# How a Small Helical Binder Meets an N-Acetyltransferase Domain

## The starting design and its seat

The target is an N-acetyltransferase domain-containing protein from Micromonosporaceae; the sequence shown may be one domain of it. Enzymes of this family move an acetyl group from acetyl-CoA onto another molecule.

Target sequence: MGRADNAHRQRWRRPSSARQGDIVTAVVSHVRWPCPDEPGVPARYFWAMAVDTAHQHRGHGRRLLTAVAALARASGELVMWADARESAVGFYVACGARVSGEPYVDDGSGLIVRHVVFTIS

The binder is a minibinder of 71 residues, built mostly from helices.

Starting design: LQKAKDILKKFIEDPEIKLELIEDPTDEAEDELERLKKKGNEKEAPKVLKEYKEITTELAKRLFEVQKKNQ

In silico complex, binder last:
Amino acid sequence: MGRADNAHRQRWRRPSSARQGDIVTAVVSHVRWPCPDEPGVPARYFWAMAVDTAHQHRGHGRRLLTAVAALARASGELVMWADARESAVGFYVACGARVSGEPYVDDGSGLIVRHVVFTIS
Amino acid sequence: LQKAKDILKKFIEDPEIKLELIEDPTDEAEDELERLKKKGNEKEAPKVLKEYKEITTELAKRLFEVQKKNQ
Repeated sequence: MGRADNAHRQRWRRPSSARQGDIVTAVVSHVRWPCPDEPGVPARYFWAMAVDTAHQHRGHGRRLLTAVAALARASGELVMWADARESAVGFYVACGARVSGEPYVDDGSGLIVRHVVFTIS
Repeated sequence: LQKAKDILKKFIEDPEIKLELIEDPTDEAEDELERLKKKGNEKEAPKVLKEYKEITTELAKRLFEVQKKNQ
């Protein structure tokens, strides 16, 4: 049983949700997965980013993204990225992302999305 | 993947299930994707990721609805 396996599980667990007391205020899923616009670059893909409507605009999303970025840095990943709905692009850019590539229709949601990319470190 | 499917099934059957279950699916997904790469099944990795994304997206949608109803 390697120490690296335990460290990965501990780090992932911490950045998957934000809380205020017993209330979950934000969630995100993420894995190591390449960005299509950055071939060969170690990357962390995130999705299903959601902030509770009662707690929006309170920094919970930014805080959770900062935690995921810290995990990505510790894991040797150079970018963190997502498929962003147009309505969310402003939020991600305000958090430091750049928009990459052209808009496209996401097969799963049917929504028009674009890649948003954060440079790690 | 099977843990994520089991969690979603339980959430559908009992929407008051606790939120800690979300944390397990991400660990499982990353380990499964790495295992597929090592076994040479890289063609299957995008399919597994897609299915995992669908499950976790549905869990995220239901999470805040259940929490809201129980306040």

Every structure and every outcome described here is computed; nothing has been measured in a laboratory.

In the starting model, helices 2 and 3 of the binder lie against the target. Three regions matter. First, binder residues L33, A45, P46 and L49 pack on target W33, with L49 also reaching target Y45 and W47. Nearby, binder K53 and T56 hydrogen-bond to target Y45 and W47 respectively. Second, binder E30 sits among target V31, R32 and R44. Third, binder L19, L63, F64 and Q67 gather around target V24, and F64 extends to target T25, V27, A50, V51 and D52.

Each trial below is compared with the reference, the best design so far. Mutations join the reference only when they are predicted to improve binding.

## The tryptophan patch and the charged middle of helix 2

Trial 1 combines D27T and K53S. In the reference, binder D27 only grazes target W12, while binder K53 hydrogen-bonds to target Y45 and packs on Y45 and W47. The pair brings a large predicted loss, and the reference stands. The model finds no dependable placement for this variant, so there are no new contacts to read. Serine is shorter than lysine and uncharged, which may cost the contacts at position 53, but the two mutations cannot be separated.

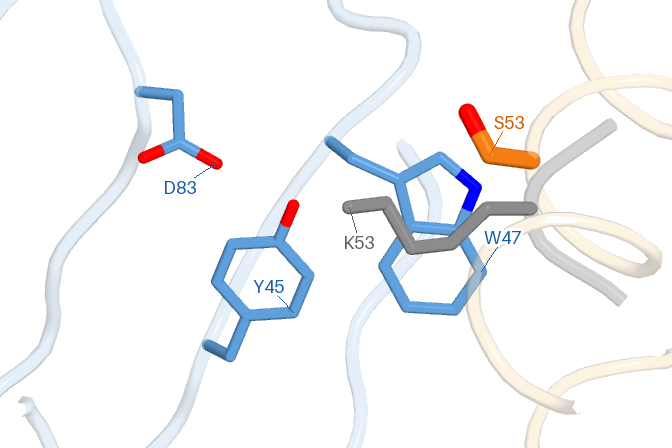
Close-up of K53S with target residues Y45, W47 and D83; the old side chain is gray, the new one orange and the target blue. Here and below, any dashes link polar atoms that lie close in one sampled model; the description keeps to bonds found in a majority of the models.

Trial 2 combines D27E and L49Y. Binder D27 has its faint touch on target W12, and binder L49 packs on target W33, Y45 and W47. Predicted affinity decreases sharply, so neither mutation is kept. Again the binder's position is too uncertain to list contacts. Tyrosine is bulkier than leucine and may not fit the space at position 49, though D27E could also contribute.

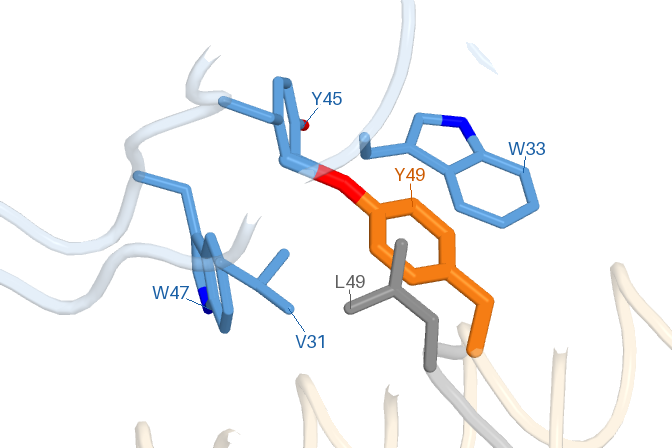
Close-up of L49Y with target residues V31, W33, Y45 and W47.

Trial 3 is A45S alone. Binder A45, on helix 3, packs on target W33. This single mutation is predicted to be very harmful, and alanine stays. No trustworthy bound arrangement emerges for the variant. Serine is close to alanine in size but polar, so a likely reason is that a hydroxyl suits the nonpolar contact with W33 poorly.

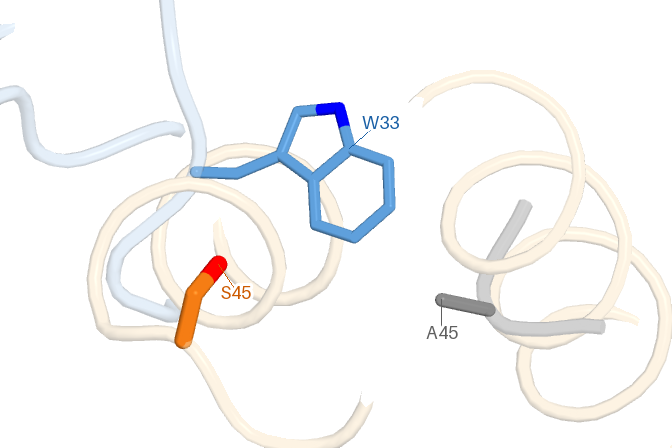
Close-up of A45S, laid onto the earlier design's pose, with target residue W33.

Trial 4 combines E30K and A45V. Binder E30 packs on target V31, hydrogen-bonds to the backbone of R32 and forms a salt bridge with R44, although it also lies near the like-charged target E77. Binder A45 packs on target W33. The double mutant is predicted to bind far more weakly, and the reference is unchanged. Its placement is unresolved. Lysine would put a positive charge beside target arginines, a plausible source of repulsion, but the share due to A45V is unknown.

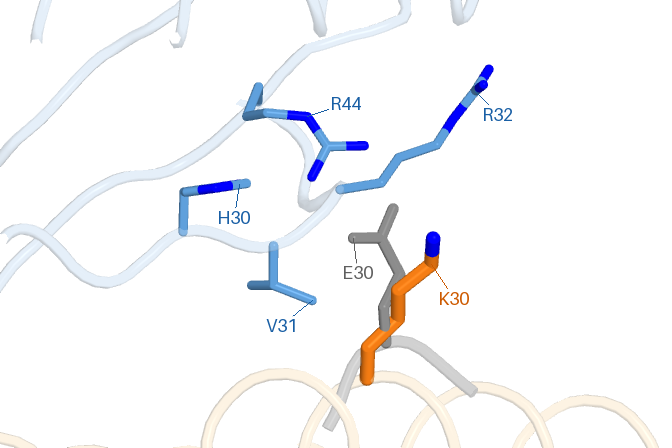
Close-up of E30K with target residues H30, V31, R32 and R44.

## The end of helix 3 and the middle of helix 2

Trial 5 is F64V. Binder F64 packs on target V24, T25, V27, A50, V51 and D52, a broad set for one side chain. The mutation is predicted to be harmless, neither gain nor loss, and is not carried forward. Binder V64 keeps only the packing on target D52, as might be expected of a smaller side chain. Elsewhere, binder E30 is no longer close to target E77. Why so much lost contact leaves the prediction level is not clear from the model.

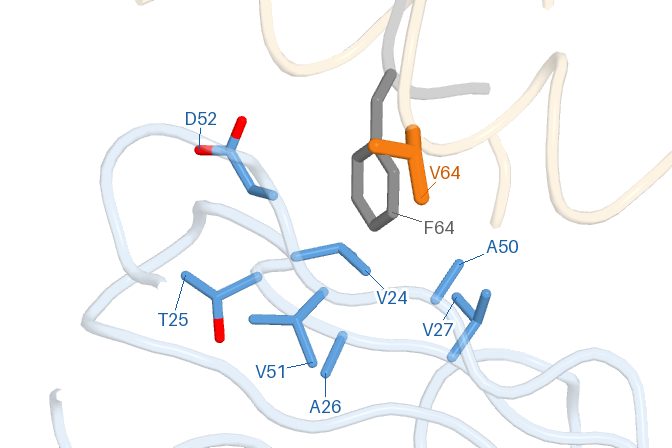
Close-up of F64V with target residues V24, T25, A26, V27, A50, V51 and D52.

Trial 6 is E30R. The old glutamate has the contacts described in trial 4: target V31, the backbone of R32, and R44. Arginine here is predicted to impair binding, so E30 remains. Binder R30 still packs on target V31 but loses the hydrogen bond and the salt bridge, and binder F64 loses its packing on target V27. The likely reason is charge: a positive side chain cannot pair with target R44.

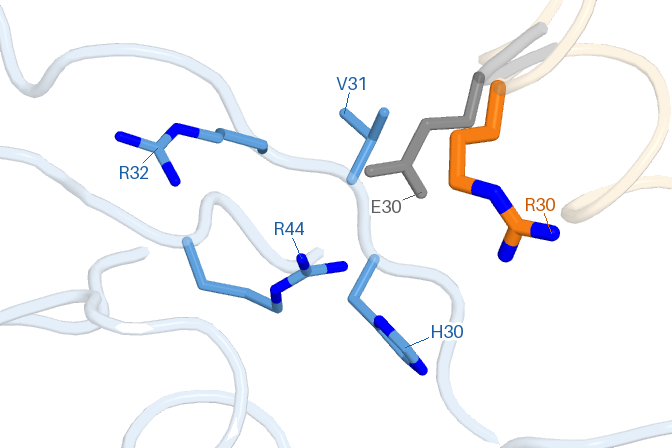
Close-up of E30R with target residues H30, V31, R32 and R44.

Trial 7 is A60G. Binder A60, on helix 3, makes only slight contact with target V27 and A48. Predicted affinity holds level, and alanine is retained. Binder G60 has no lasting contact with the target, while binder K53 gains a salt bridge with target D83. Since A60 contributed little contact, removing its small side chain plausibly costs little.

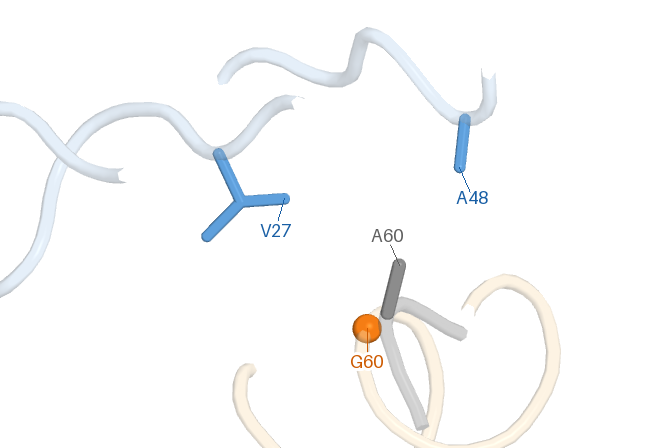
Close-up of A60G with target residues V27 and A48.

Trial 8 is L33Y. Binder L33, on helix 2, packs on target W33; the shared number is a coincidence. A large predicted loss follows, and leucine stays. The variant has no reliable modelled position on the target. Tyrosine is larger than leucine and carries a polar hydroxyl, so it may be a poor fit for this nonpolar contact.

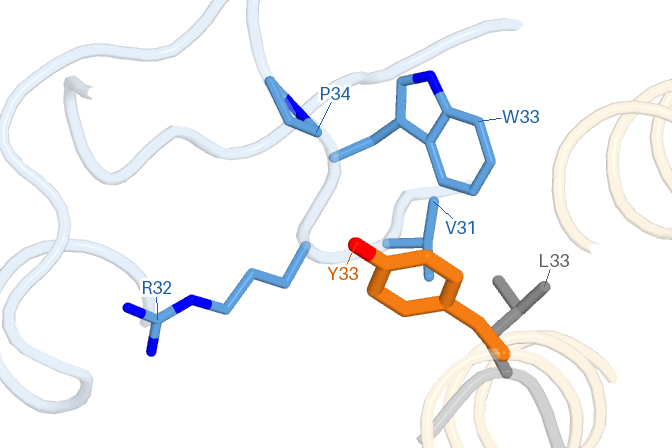
Close-up of L33Y with target residues V31, R32, W33 and P34.

Trial 9 is E30Y, which replaces the same glutamate with a neutral aromatic residue. The variant is predicted to bind more weakly, and E30 is kept. The whole pose shifts. Binder Y30 packs on target V31 but makes neither the salt bridge to R44 nor the hydrogen bond to the backbone of R32. Binder K53 gains a salt bridge with target D83, as it did in trial 7, without a predicted benefit in either case. Loss of the negative charge is the simplest explanation, and it also fits E30R.

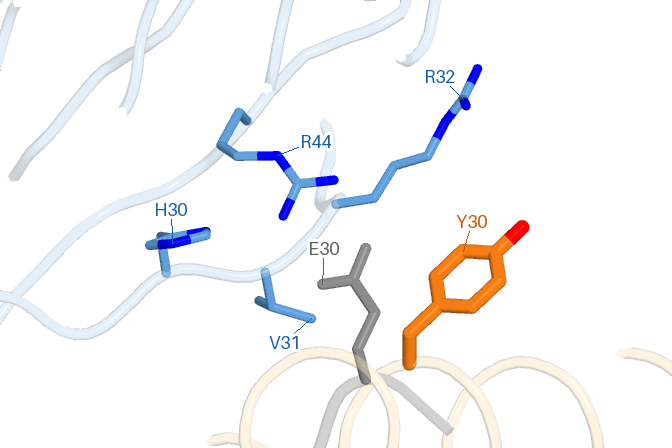
Close-up of E30Y with target residues H30, V31, R32 and R44.

## The start of helix 2

Trial 10 is T26S. Binder T26 lightly touches target S29 and H30. The mutation makes no predicted difference, so threonine stays. In the variant, the backbone of binder S26 hydrogen-bonds to target R14, and its side chain hydrogen-bonds to the backbone of target H30. Serine retains threonine's hydroxyl, which may be why the swap is tolerated; the added hydrogen bonds bring no predicted gain.

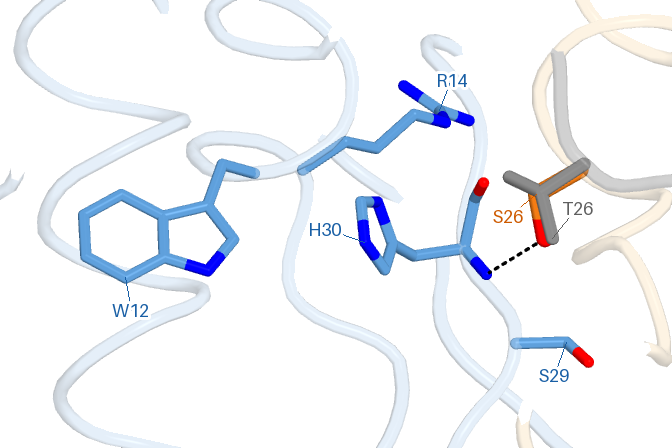
Close-up of T26S with target residues W12, R14, S29 and H30.

Trial 11 is D27S, a mutation at the position that was changed alongside others in trials 1 and 2. Binder D27 grazes target W12. On its own, serine is predicted to leave binding about the same, and the reference does not change. Binder S27 has an equally faint touch, now on target R14. With so little contact before or after, a level result is unsurprising.

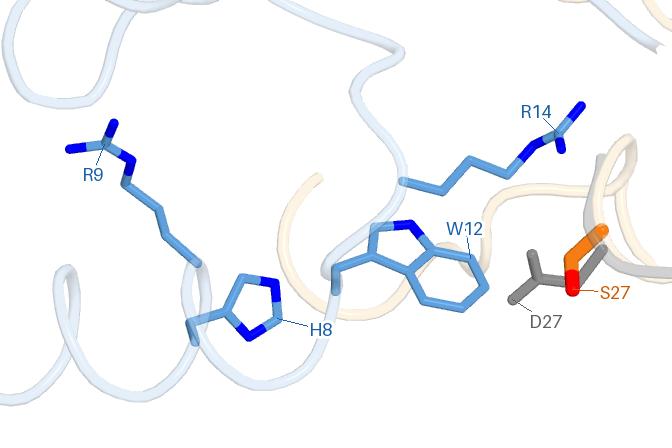
Close-up of D27S with target residues H8, R9, W12 and R14.

Trial 12 is P25V. Binder P25 lies near the start of helix 2 and has no lasting contact with the target. Valine is predicted to improve binding, so P25V enters the reference. Binder V25 makes no steady contact either. Elsewhere, binder L19 gains packing on target S17 and binder F64 loses packing on target V51. These small exchanges do not explain the gain.

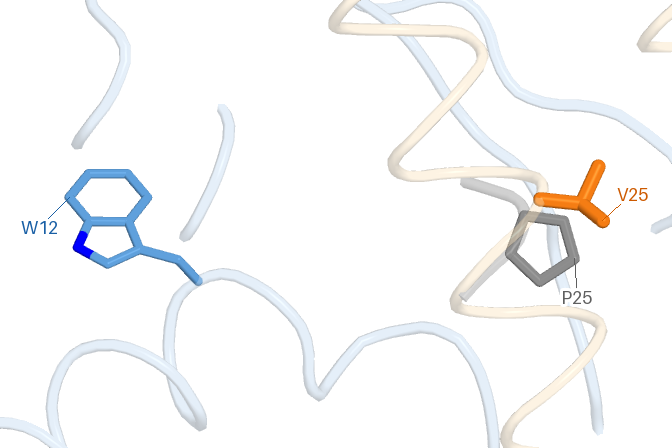
Close-up of P25V with target residue W12.

## The middle of helix 3 and its neighbors

Trial 13 is L49M, made on the reference that now contains V25. Binder L49 packs on target W33, Y45 and W47. Methionine brings a predicted loss, and leucine is retained. Binder M49 keeps all three contacts and adds target V31. Elsewhere, binder E16 forms a salt bridge with target R19, and binder T26 hydrogen-bonds to R14 and packs on W47. More contacts accompany a worse prediction, so the contact list does not explain this result.

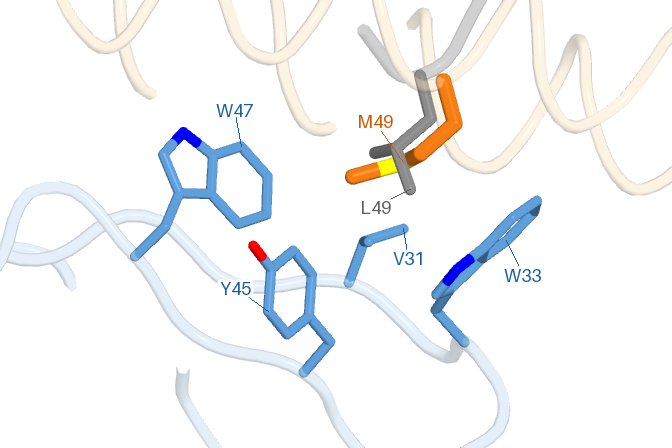
Close-up of L49M with target residues V31, W33, Y45 and W47.

Trial 14 combines A45N and K53P. Binder A45 packs on target W33; binder K53 hydrogen-bonds to target Y45 and packs on Y45 and W47. Together the mutations are predicted to be severely harmful, and both are dropped. No settled complex is available for inspection. Asparagine is polar where A45 meets W33, and proline tends to disrupt helices, so either could contribute.

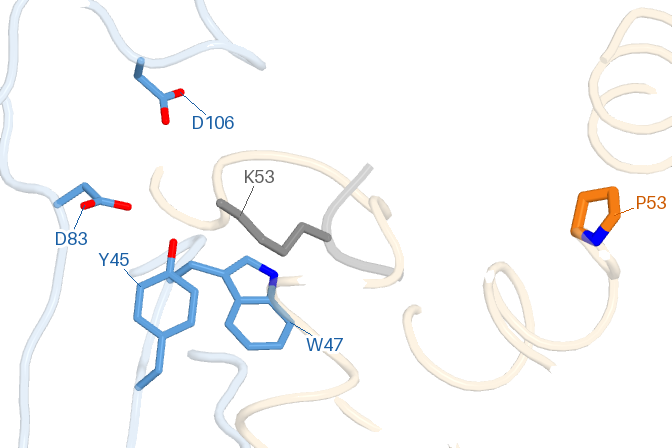
Close-up of K53P, laid onto the earlier design's pose, with target residues Y45, W47, D83 and D106.

Trial 15 is D27P. In the current reference, binder D27 has no steady contact with the target. Proline is predicted to impair binding, and aspartate stays. Binder P27 packs on target R14, and binder E23 gains a salt bridge with target R19, yet neither brings a predicted benefit. Serine at this position was harmless in the earlier reference, so losing the charge is a weak explanation; proline's tendency to disturb a helix is a likelier one.

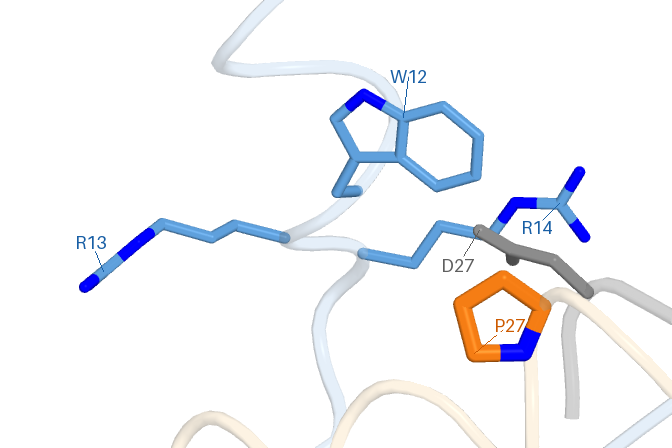
Close-up of D27P with target residues W12, R13 and R14.

Trial 16 is Y52A. Binder Y52, on helix 3, has no steady contact with the target. Predicted affinity increases, and A52 joins V25 in the reference. Binder A52 lightly touches target W47. Binder E16 gains a salt bridge with target R19, and binder T26 gains a hydrogen bond to R14 and packing on W47, while binder Q67 loses its packing on V24. The gains at E16 and T26 also appeared with L49M, which was predicted to be worse, so they cannot by themselves account for the improvement.

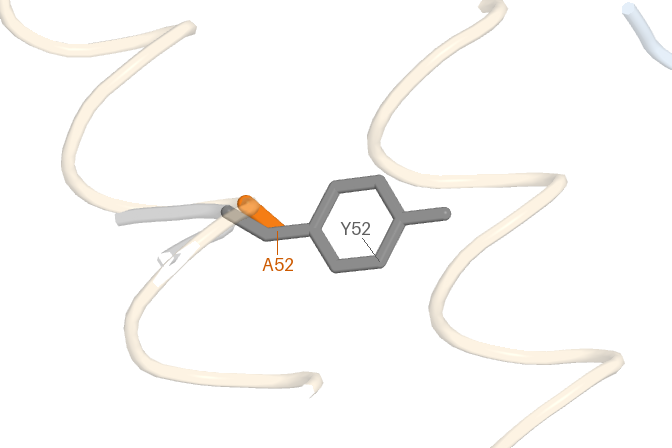
Close-up of Y52A, with no target residue close enough to be drawn.

## The loop, helix 1 and the length of helix 3

Trial 17 is N41E. Binder N41 sits in a loop and has no steady contact with the target. Glutamate is predicted to change nothing of note, and asparagine remains. Binder E41 stays clear of the target too, although binder E30 again comes near the like-charged target E77. A position away from the interface would be expected to tolerate such a swap.

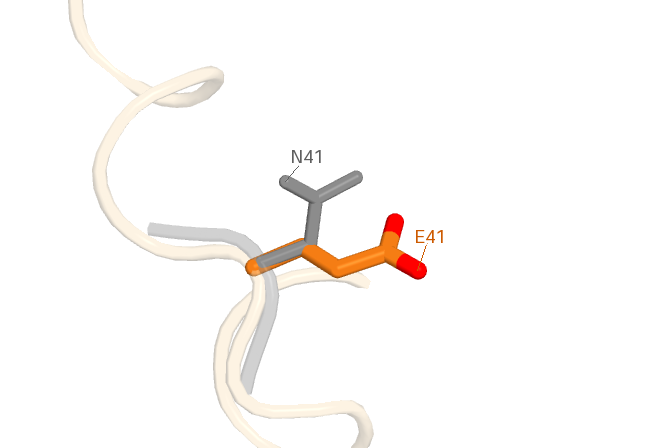
Close-up of N41E, with no target residue close enough to be drawn.

Trial 18 combines F11L and P46K. Binder F11, on helix 1, has no steady contact with the target, while binder P46 packs on target W33. The pair is predicted to bind more tightly, so L11 and K46 join V25 and A52 in the reference. Binder L11 remains without target contact, and K46 still packs on W33. The contacts hardly change, so they neither explain the gain nor show which mutation supplies it.

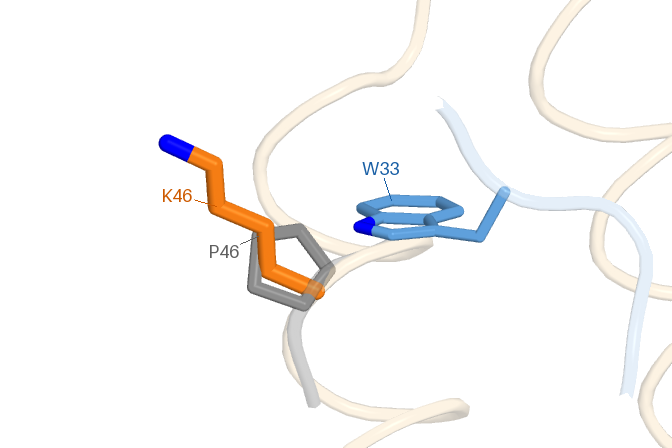
Close-up of P46K with target residue W33.

Trial 19 combines A52E and F64L. Binder A52 lightly touches target W47, and binder F64 packs on target V24, T25, A26, V27, A50, V51 and D52. The outcome is a large predicted loss, and both mutations are left out. Binder E52 packs on target W47, but L64 retains only A50. Contacts also disappear between binder E23 and target S16, T26 and W47, and E30 and R32. Leucine's smaller, nonaromatic side chain may give up useful packing, yet F64V was harmless in the starting design, so the blame cannot be assigned to position 64 alone.

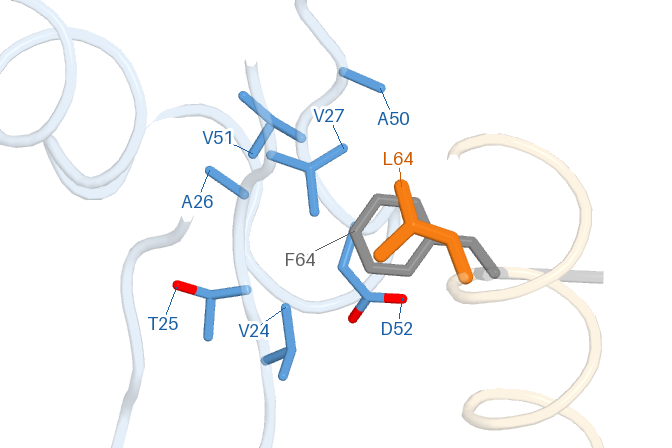
Close-up of F64L with target residues V24, T25, A26, V27, A50, V51 and D52.

## The final design

The overall best is the reference after trial 18, carrying F11L, P25V, P46K and Y52A. It is predicted to bind far more tightly than the starting design, and its modelled interface is confident.

Final design: LQKAKDILKKLIEDPEIKLELIEDVTDEAEDELERLKKKGNEKEAKKVLKEAKEITTELAKRLFEVQKKNQ

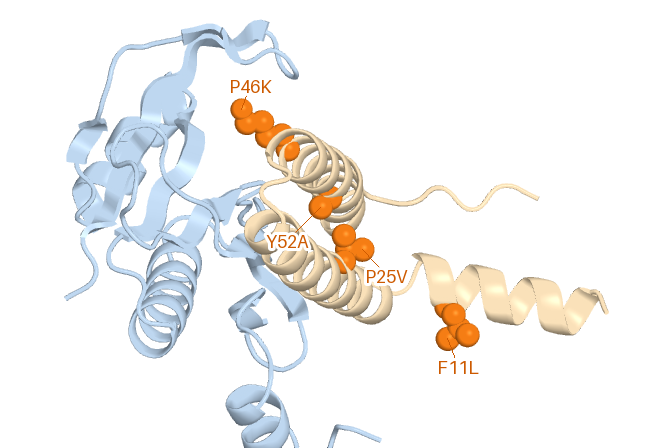
The whole final complex, with the target pale blue, the binder pale orange and the side chains that differ from the start shown as orange spheres.

## What this target wants from a binder

The predictions favor a nonpolar surface against target W33, Y45 and W47. Binder L33 and L49 are best left as leucine: tyrosine at 33 and methionine at 49 each brought a predicted loss alone. Position 45 favors small, nonpolar alanine, since even serine was predicted to be very harmful. Lysine is acceptable at 46, where it still packs on W33, though it arrived together with F11L. K53 appears worth keeping for its contacts with Y45 and W47, but both of its replacements came with another mutation.

Beside target R44, position 30 favors an acid. Arginine and tyrosine were each predicted to weaken binding, and lysine did no better in combination. In the final model, binder E16, E23 and D27 also form salt bridges with target R19, R13 and R14 respectively. That suggests acids suit this arginine-rich edge, but E16 and E23 were never varied, and serine at 27 was harmless. Proline at 27 is better avoided.

Around target V24 to V27 and A50 to D52, F64 offers broad packing. Keeping it is the cautious choice, not a proven need, because valine was tolerated and leucine was seen only beside A52E.

Finally, positions with little or no target contact can still matter. Valine at 25 and alanine at 52 were each predicted to help for reasons the contacts do not reveal, while changes at 26, 41 and 60 made little difference. Counting contacts is therefore not enough: the predictions favor preserving the nonpolar patch and the acid at 30, then judging each change elsewhere on its own.